# Side-chain edits in a minibinder against a B12-binding domain-containing protein

The target is a B12-binding domain-containing protein.

Target sequence: MAKKIKVLLAKLGLDVHNRGIITVAKELGDAGMEIVYIGNSLPREIVQTAIQENVDVIGVSSLGGAHLTLGKPLIDVARQEELTDSVAFVIGGVFPPDDAVRLKEIGFDAVFTPGATRDEIVHAIQGLVEKKTH

Starting binder sequence: SLSVEEIRRRSRILEREVNLATSALVAKEKLEEARELLVAVREAEAEDLDEKEELIGAIEQAIDFAKRFVIMQEEAEAAAQ

Here is the predicted structure of the unmutated complex.
């Protein structure tokens, strides 16, 4: 039985520009996913919303440089709430190449650069959700 | 008084500084800076009113976020004691 993938999209920390994450929200919605969008958010706010909404994916955008300093607390709080085995974690933004490796080490399942296409993002999310649910 | 362009430049710097603040004290300093920028942008003369409104909104978002960030940092510091 096909179940809609439910994705929480949030801006990780303070980012006053909306264009990228709104575009991703539209692209995922057009692909048949259910989208919950929250704005500039702290790790606990993101995890709390993810629990309340029973999401399959937490996707965050970080253009303000907080990807490591808030990304680690996000994964740590999610791990404390036992979400990391059932929920896929993805992050998009502009990062130095070494930071993309660091984000994966922290626990993000996927890291997207600005060059990622709609299909690449959609297919990656679909694959991650399948892997988490078996 | 500061120009819209100078306020926008300072606002972008402030965004980064809020995100990187590691103490409640620093976060509170950034919140006060954001409040000062809000006053400045409301008083600024602007040729492009849409640009001015956009910048006001950005600074209001920064203030709202910084308030919550201060609380988060205060709670973390109290738990570490």
């Amino acid at each position: 039985m096909a179940k809609k993938i439910k994705v929480l999209l949030a801006k990780l920390g303070l980012d006053v520009h909306n264009r990228g994450i709104i575009t991703v929200a539209k692209e995922l919605g057009d692909a048949g996913m259910e989208i919950v969008y929250i704005g500039n958010s702290l790790p606990r706010e993101i995890v709390q919303t993810a629990i309340q909404e029973n999401v399959d994916v937490i996707g965050v955008s970080s253009l303000g440089g907080a990807h490591l300093t808030l990304g680690k607390p996000l994964i740590d709080v999610a791990r404390q709430e036992e979400l990391t085995d059932s929920v896929a974690f993805v992050i998009g933004g502009v990062f130095p190449p070494d930071d993309a490796v660091r984000l994966k080490e922290i626990g993000f399942d996927a890291v997207f650069t600005p060059g990622a296409t709609r299909d690449e993002i959609v297919h990656a999310i679909q694959g991650l959700v399948e892997k988490k649910t078996h | 008084s500061l120009s819209v362009e100078e306020i926008r430049r300072r606002s972008r710097i402030l965004e980064r500084e809020v995100n990187l603040a590691t103490s409640a004290l620093v976060a509170k300093e950034k919140l006060e800076e954001a409040r000062e920028l809000l006053v400045a942008v409301r008083e600024a003369e602007a040729e492009d009113l849409d640009e001015k409104e956009e910048l006001i909104g950005a600074i209001e978002q920064a203030i709202d976020f910084a308030k919550r960030f201060v609380i988060m940092q205060e709670e973390a510091e109290a738990a570490a004691q």

All structures and effects on binding described here are computed rather than measured, and may be mistaken.

## 1. F65Y

With F65Y, in helix 3 of the binder, the design is predicted to bind far better than the starting sequence. Tyrosine lies against the same target residues as phenylalanine: G13, L14, N40, S41 and L42. Elsewhere, binder E15 and Q61 gain contact with target V16 and binder L20 with target A66, while binder N19 loses its hydrogen bond to the backbone of target G64. The hydroxyl may suit this partly polar patch, although no hydrogen bond from it to the target appears. This design becomes the baseline.

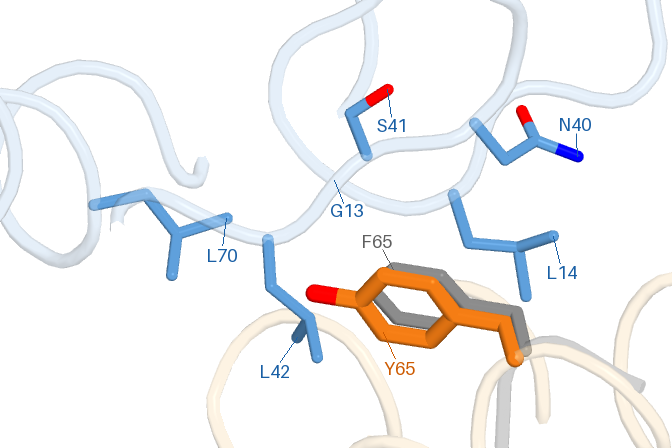
F65Y beside target G13, L14, N40, S41, L42 and L70, with the old side chain in gray, the new one in orange and target residues in blue. The close-ups each come from a single predicted structure, whose polar contacts are dashed; the description keeps to bonds found in a majority of the models.

## 2. E15V

The helix 1 edit E15V gives a design predicted to bind far worse than the baseline. The glutamate touches target L14 and V16, despite lying near the like charge of target D15. Valine removes that charge but reaches only L14, and binder L20 and Q61 lose target A66 and V16, respectively. The glutamate's fit seems to outweigh any repulsion, and E15 stays.

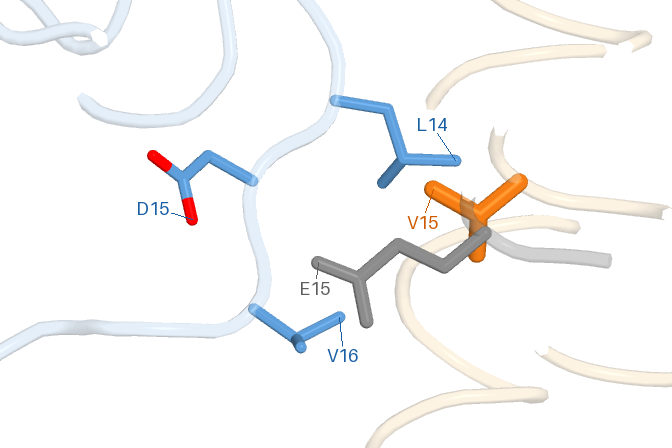
E15V with target L14, D15 and V16.

## 3. A62W

A design carrying A62W in helix 3 is predicted to bind far worse. Alanine only grazes target L14, and with tryptophan the binder cannot be placed reliably on the target. A plausible reading is that the space beside L14 is too tight for an indole ring. The edit is dropped.

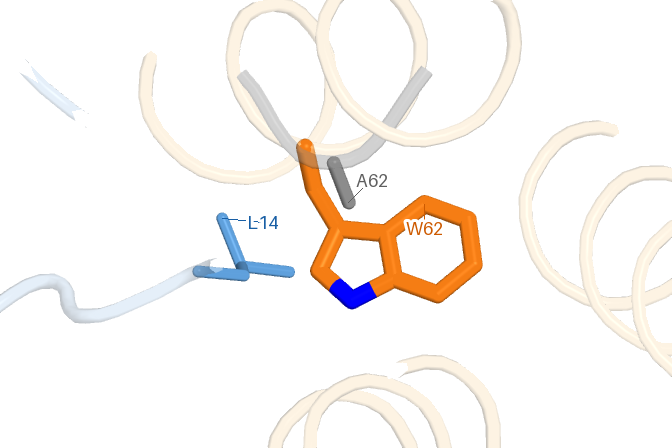
A62W beside target L14.

## 4. E15K

Reversing the charge with E15K leaves the binder predicted to bind far worse. Lysine could in principle pair with target D15, but no dependable model of the complex emerges, so its contacts are unknown. As with valine, removing the like charge apparently fails to make up for losing glutamate's fit against target L14 and V16. The baseline is unchanged.

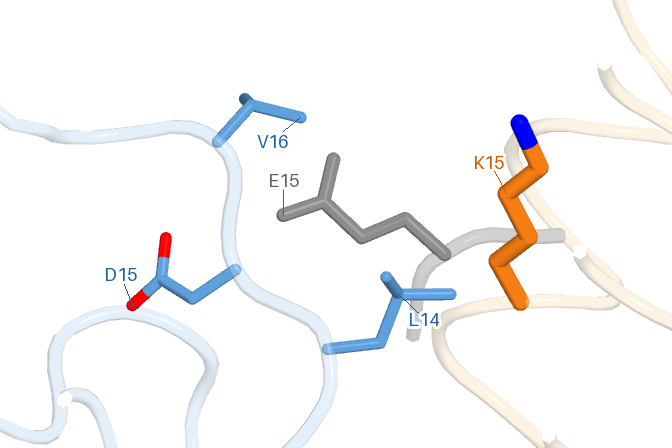
E15K with target L14, D15 and V16.

## 5. Q61F

The Q61F design, edited in helix 3, is predicted to bind far worse and is set aside. Glutamine rests against target V16 and hydrogen-bonds to target N40. Phenylalanine is bulkier and cannot make that bond. Either difference may be responsible, but the bound arrangement is too uncertain to tell.

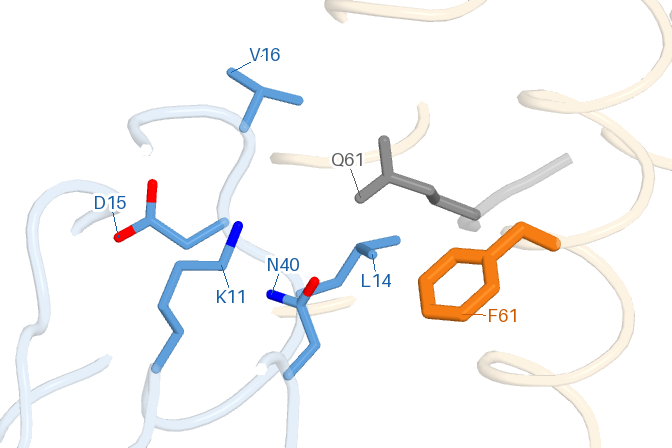
Q61F among target K11, L14, D15, V16 and N40.

## 6. R35E

After R35E, the binder is predicted to bind about as well as before. The position lies in helix 2, where neither arginine nor glutamate makes lasting contact with the target. That probably explains why a charge reversal is tolerated here when it is so costly at binder position 15. The baseline keeps R35.

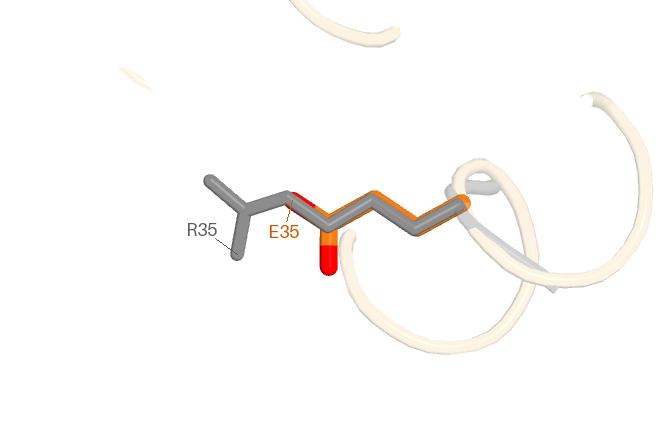
R35E, with no target residue near enough to be drawn.

## 7. F69L

With F69L in helix 3, the design is predicted to bind better. Leucine keeps the contact that phenylalanine makes with target L42, and the differences appear in helix 1. There, binder N19 gains target L70, binder L20 moves from target A66 to T69, and binder E15 loses target V16. A smaller hydrophobic side chain may let the helices settle more favorably on the target. F69L joins F65Y in the baseline.

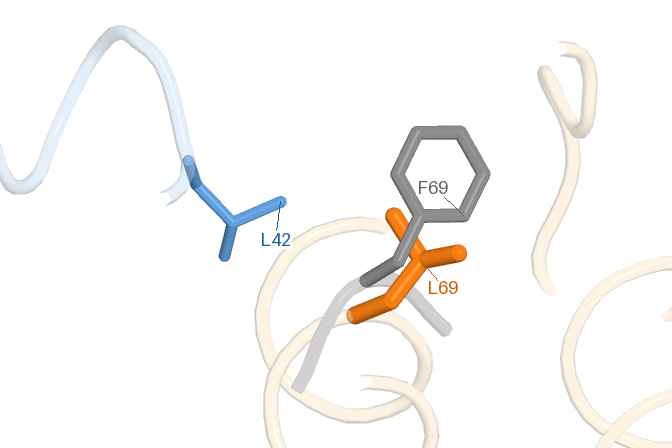
F69L beside target L42.

## 8. A62L

The edit A62L yields a binder predicted to bind far worse. Leucine touches target L14, as alanine does, but binder V18 loses L14, binder A58 loses target V16, and binder E15 no longer lies near target D15. The longer side chain seems to prop the surfaces apart, consistent with the result for tryptophan. Alanine is retained.

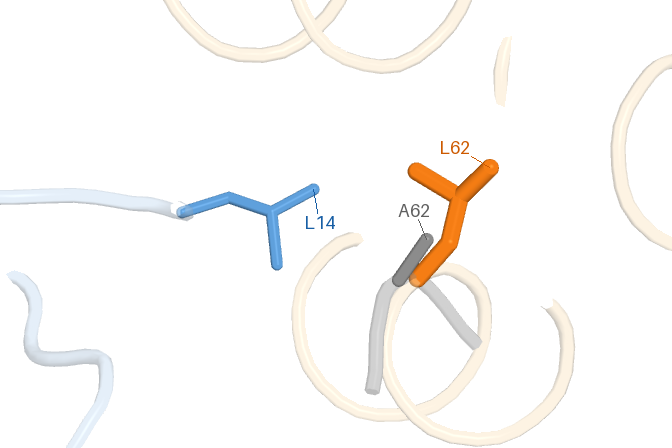
A62L beside target L14.

## 9. N19P

When helix 1 carries N19P, the design is predicted to bind far worse. Asparagine hydrogen-bonds to the backbone of target L14 and lies against L14, A66 and L70. Proline touches only target G13 and L14, without the bond. Binder V18 and Q61 also lose packing contacts, although binder E15 regains target V16. Proline cannot donate a hydrogen bond and tends to distort helices, and both properties may count here. The edit is not kept.

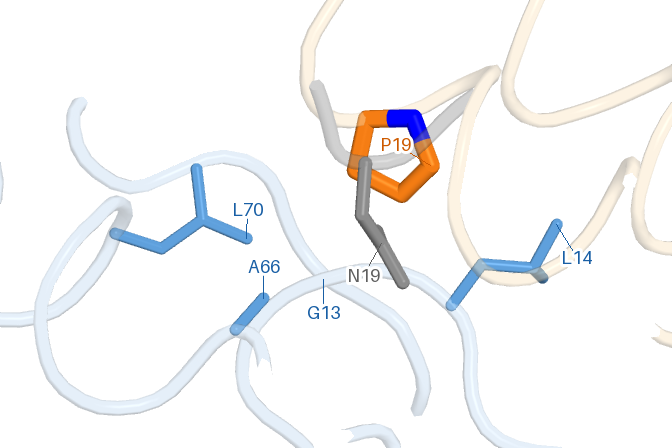
N19P with target G13, L14, A66 and L70.

## 10. N19W

The N19W design is predicted to bind far worse, so N19 remains. No trustworthy placement of the binder is found, which leaves the new contacts unknown. Together with proline, the result suggests that this site favors a compact polar side chain able to reach the backbone of target L14.

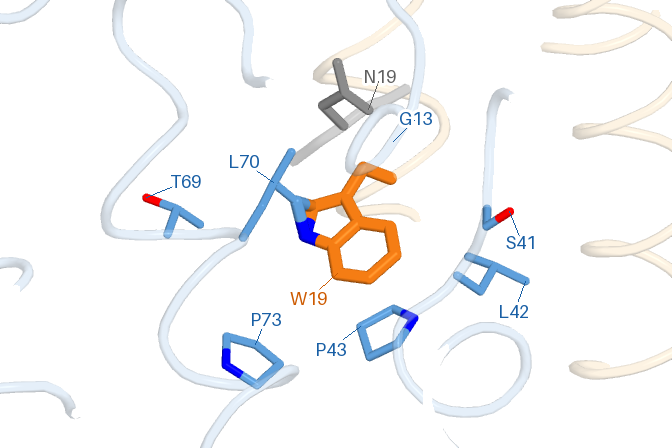
N19W with target G13, S41, L42, P43, T69, L70 and P73.

## 11. M72K

Given M72K in helix 3, the binder is predicted to bind worse. Both side chains lie against target L42, so the contacts alone do not explain the difference. One possibility is the cost of holding a charged amine beside a hydrophobic leucine. The baseline stands.

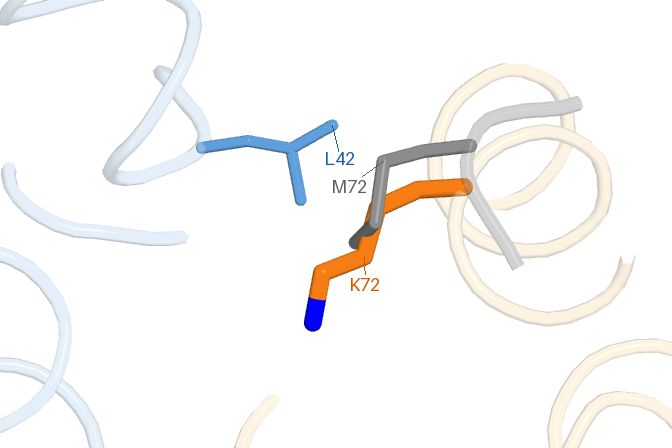
M72K beside target L42.

## 12. A62V

A62V leaves predicted binding essentially unchanged. Valine maintains the contact with target L14. Binder E15 gains packing and a hydrogen bond to the backbone at target V16, and binder L20 gains target A66, while binder N19 loses target L70. The position appears to have room for a small nonpolar branch without profiting from it, and the baseline keeps alanine.

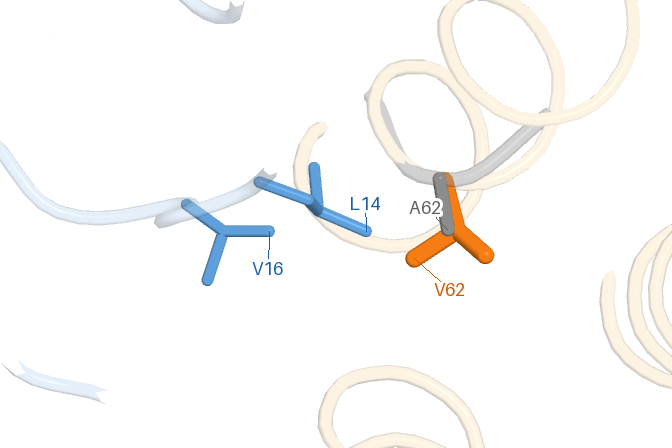
A62V with target L14 and V16.

## 13. A62T

With A62T, the design is predicted to bind worse and is not carried forward. Threonine still touches target L14, but binder A58 and Q61 both lose target V16, and binder E15 is no longer close to target D15. Since threonine is about the size of valine, its hydroxyl is the likelier problem next to the hydrophobic L14.

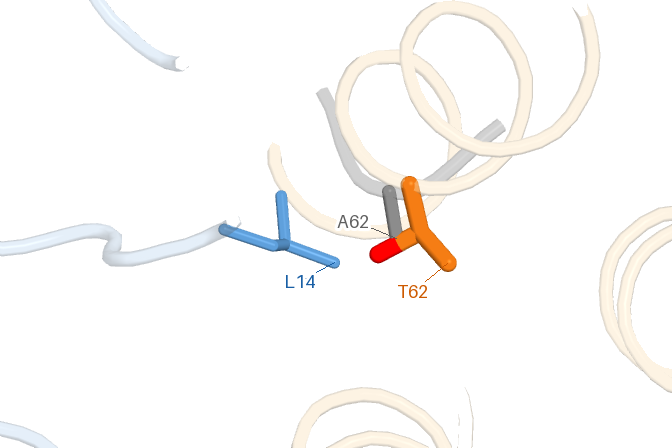
A62T beside target L14.

## 14. Y65S

A binder bearing Y65S is predicted to bind far worse. Tyrosine spans two target loops, touching G13 and L14 in one and N40, S41 and L42 in the other. Serine is presumably too short to bridge them, and the design has no well-defined bound position. Y65 stays in the baseline.

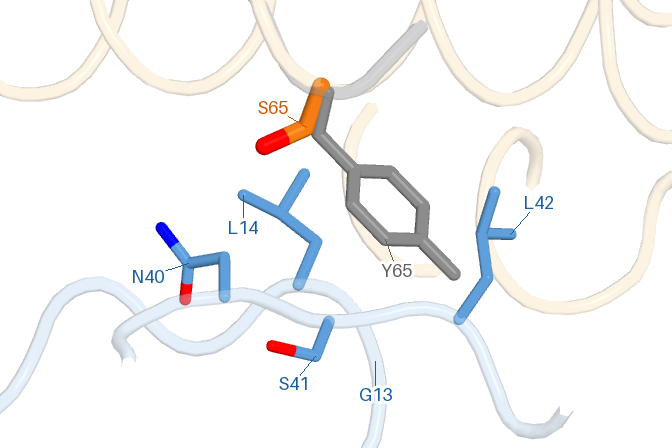
Y65S laid onto the earlier design's pose, with target G13, L14, N40, S41 and L42.

## 15. L20H

The helix 1 edit L20H produces a design predicted to bind about as well as the baseline. Leucine touches target T69, whereas histidine also hydrogen-bonds to it and reaches target A66. Binder A58 and Q61, however, lose target V16. The gains and losses may simply cancel, and L20 is retained.

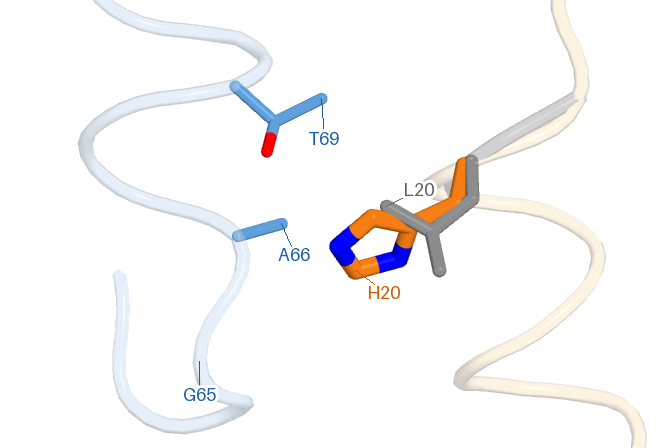
L20H with target G65, A66 and T69.

## 16. M72Y

With M72Y, the binder is predicted to bind better. Tyrosine preserves methionine's contact with target L42 and extends to target P43. Aromatic rings pack well against proline, so the broader uncharged surface plausibly helps. Elsewhere, binder N19 trades target L70 for packing and a backbone hydrogen bond at target G64, while binder L20 loses target T69 and binder Y65 loses target S41. M72Y enters the baseline.

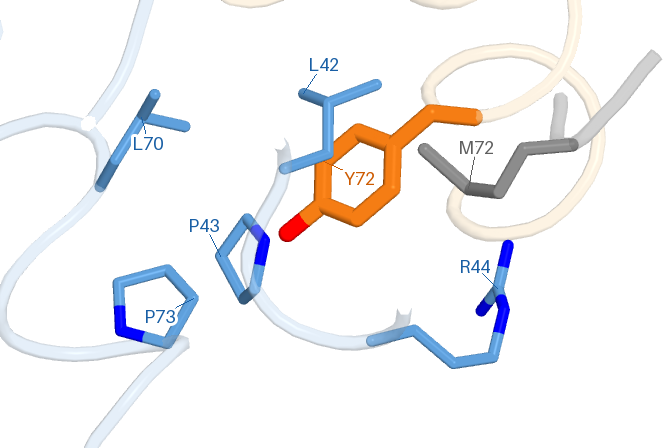
M72Y among target L42, P43, R44, L70 and P73.

## 17. V18L

The V18L design, edited in helix 1, is predicted to bind better. Both residues touch target L14, but leucine is longer and may cover it more fully. It is also generally better suited to a helix than the β-branched valine. Binder T22 gains contact with target T69, and the edit is added to the baseline.

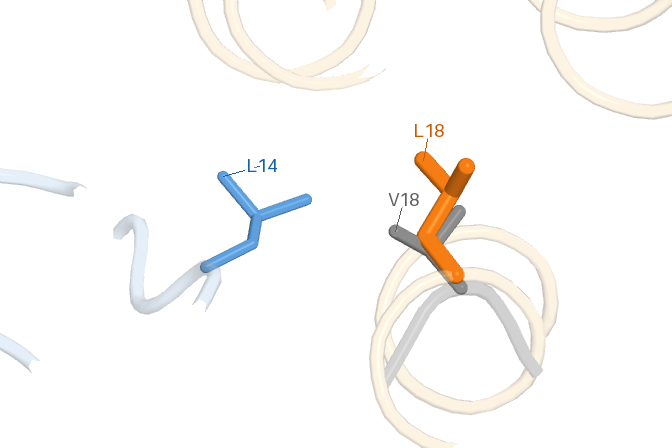
V18L beside target L14.

## 18. Y65W

Y65W gives a design predicted to bind worse. In the current baseline, tyrosine touches target G13, L14 and L42, and tryptophan adds N40, S41 and L70. Binder N19 gains a hydrogen bond to the backbone of target L63, while binder R68 stops packing against target E45. The wider footprint does not readily explain the decline, though the larger ring may crowd its neighbors. Tyrosine is kept.

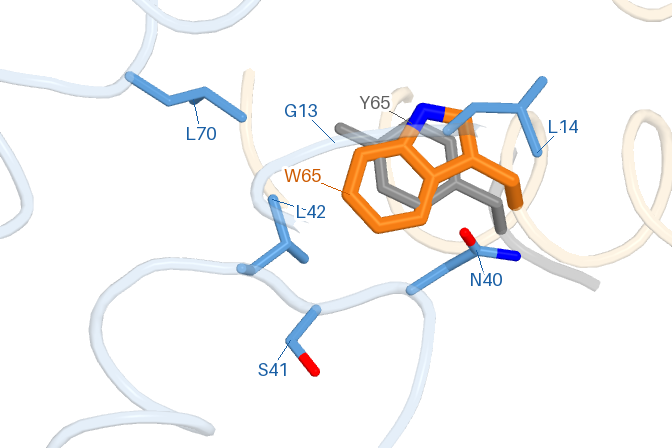
Y65W with target G13, L14, N40, S41, L42 and L70.

## The resulting design and what the target favors

The best design overall combines V18L, F65Y, F69L and M72Y, and is predicted to bind far better than the starting sequence, with a confidently modelled interface.

Final binder sequence: SLSVEEIRRRSRILERELNLATSALVAKEKLEEARELLVAVREAEAEDLDEKEELIGAIEQAIDYAKRLVIYQEEAEAAAQ

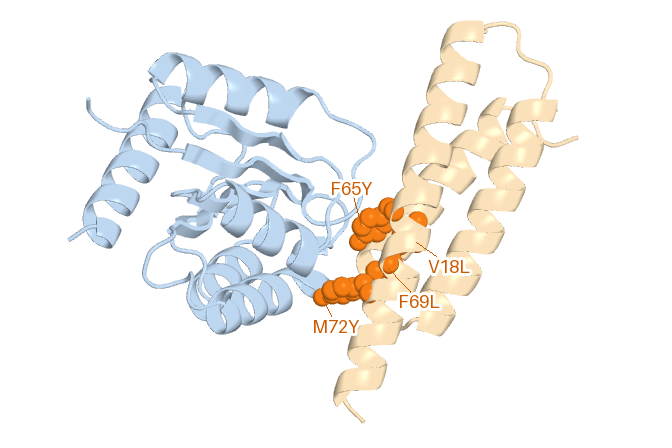
The whole final complex, with the target in pale blue, the binder in pale orange and side chains that differ from the start as orange spheres.

The predictions favor a binder that uses helices 1 and 3 to cover target L14 and L42, both in loops. Tyrosine is the best residue tried at binder position 65, where it bridges these leucines. Leucine is preferred to valine at position 18 and to phenylalanine at 69, although L69 is not among the final direct contacts. At 72, tyrosine covers target L42, P43 and L70, whereas lysine is disfavored.

Polar binder residues surround this hydrophobic center, and the predictions favor keeping N19, which bonds to the backbone of target L14, and Q61, which bonds to target N40. They also favor E15 over valine or lysine, despite the nearby target D15. Binder R68 forms a salt bridge with target E45 and bonds to the backbone of target N40, but no edit tests its importance.

Binder position 62 is best kept small and nonpolar, as alanine or valine, while positions 20 and 35 each tolerate the one edit tried. The largest predicted losses come from adding bulk at 62, removing the ring at 65, or replacing E15, N19 or Q61.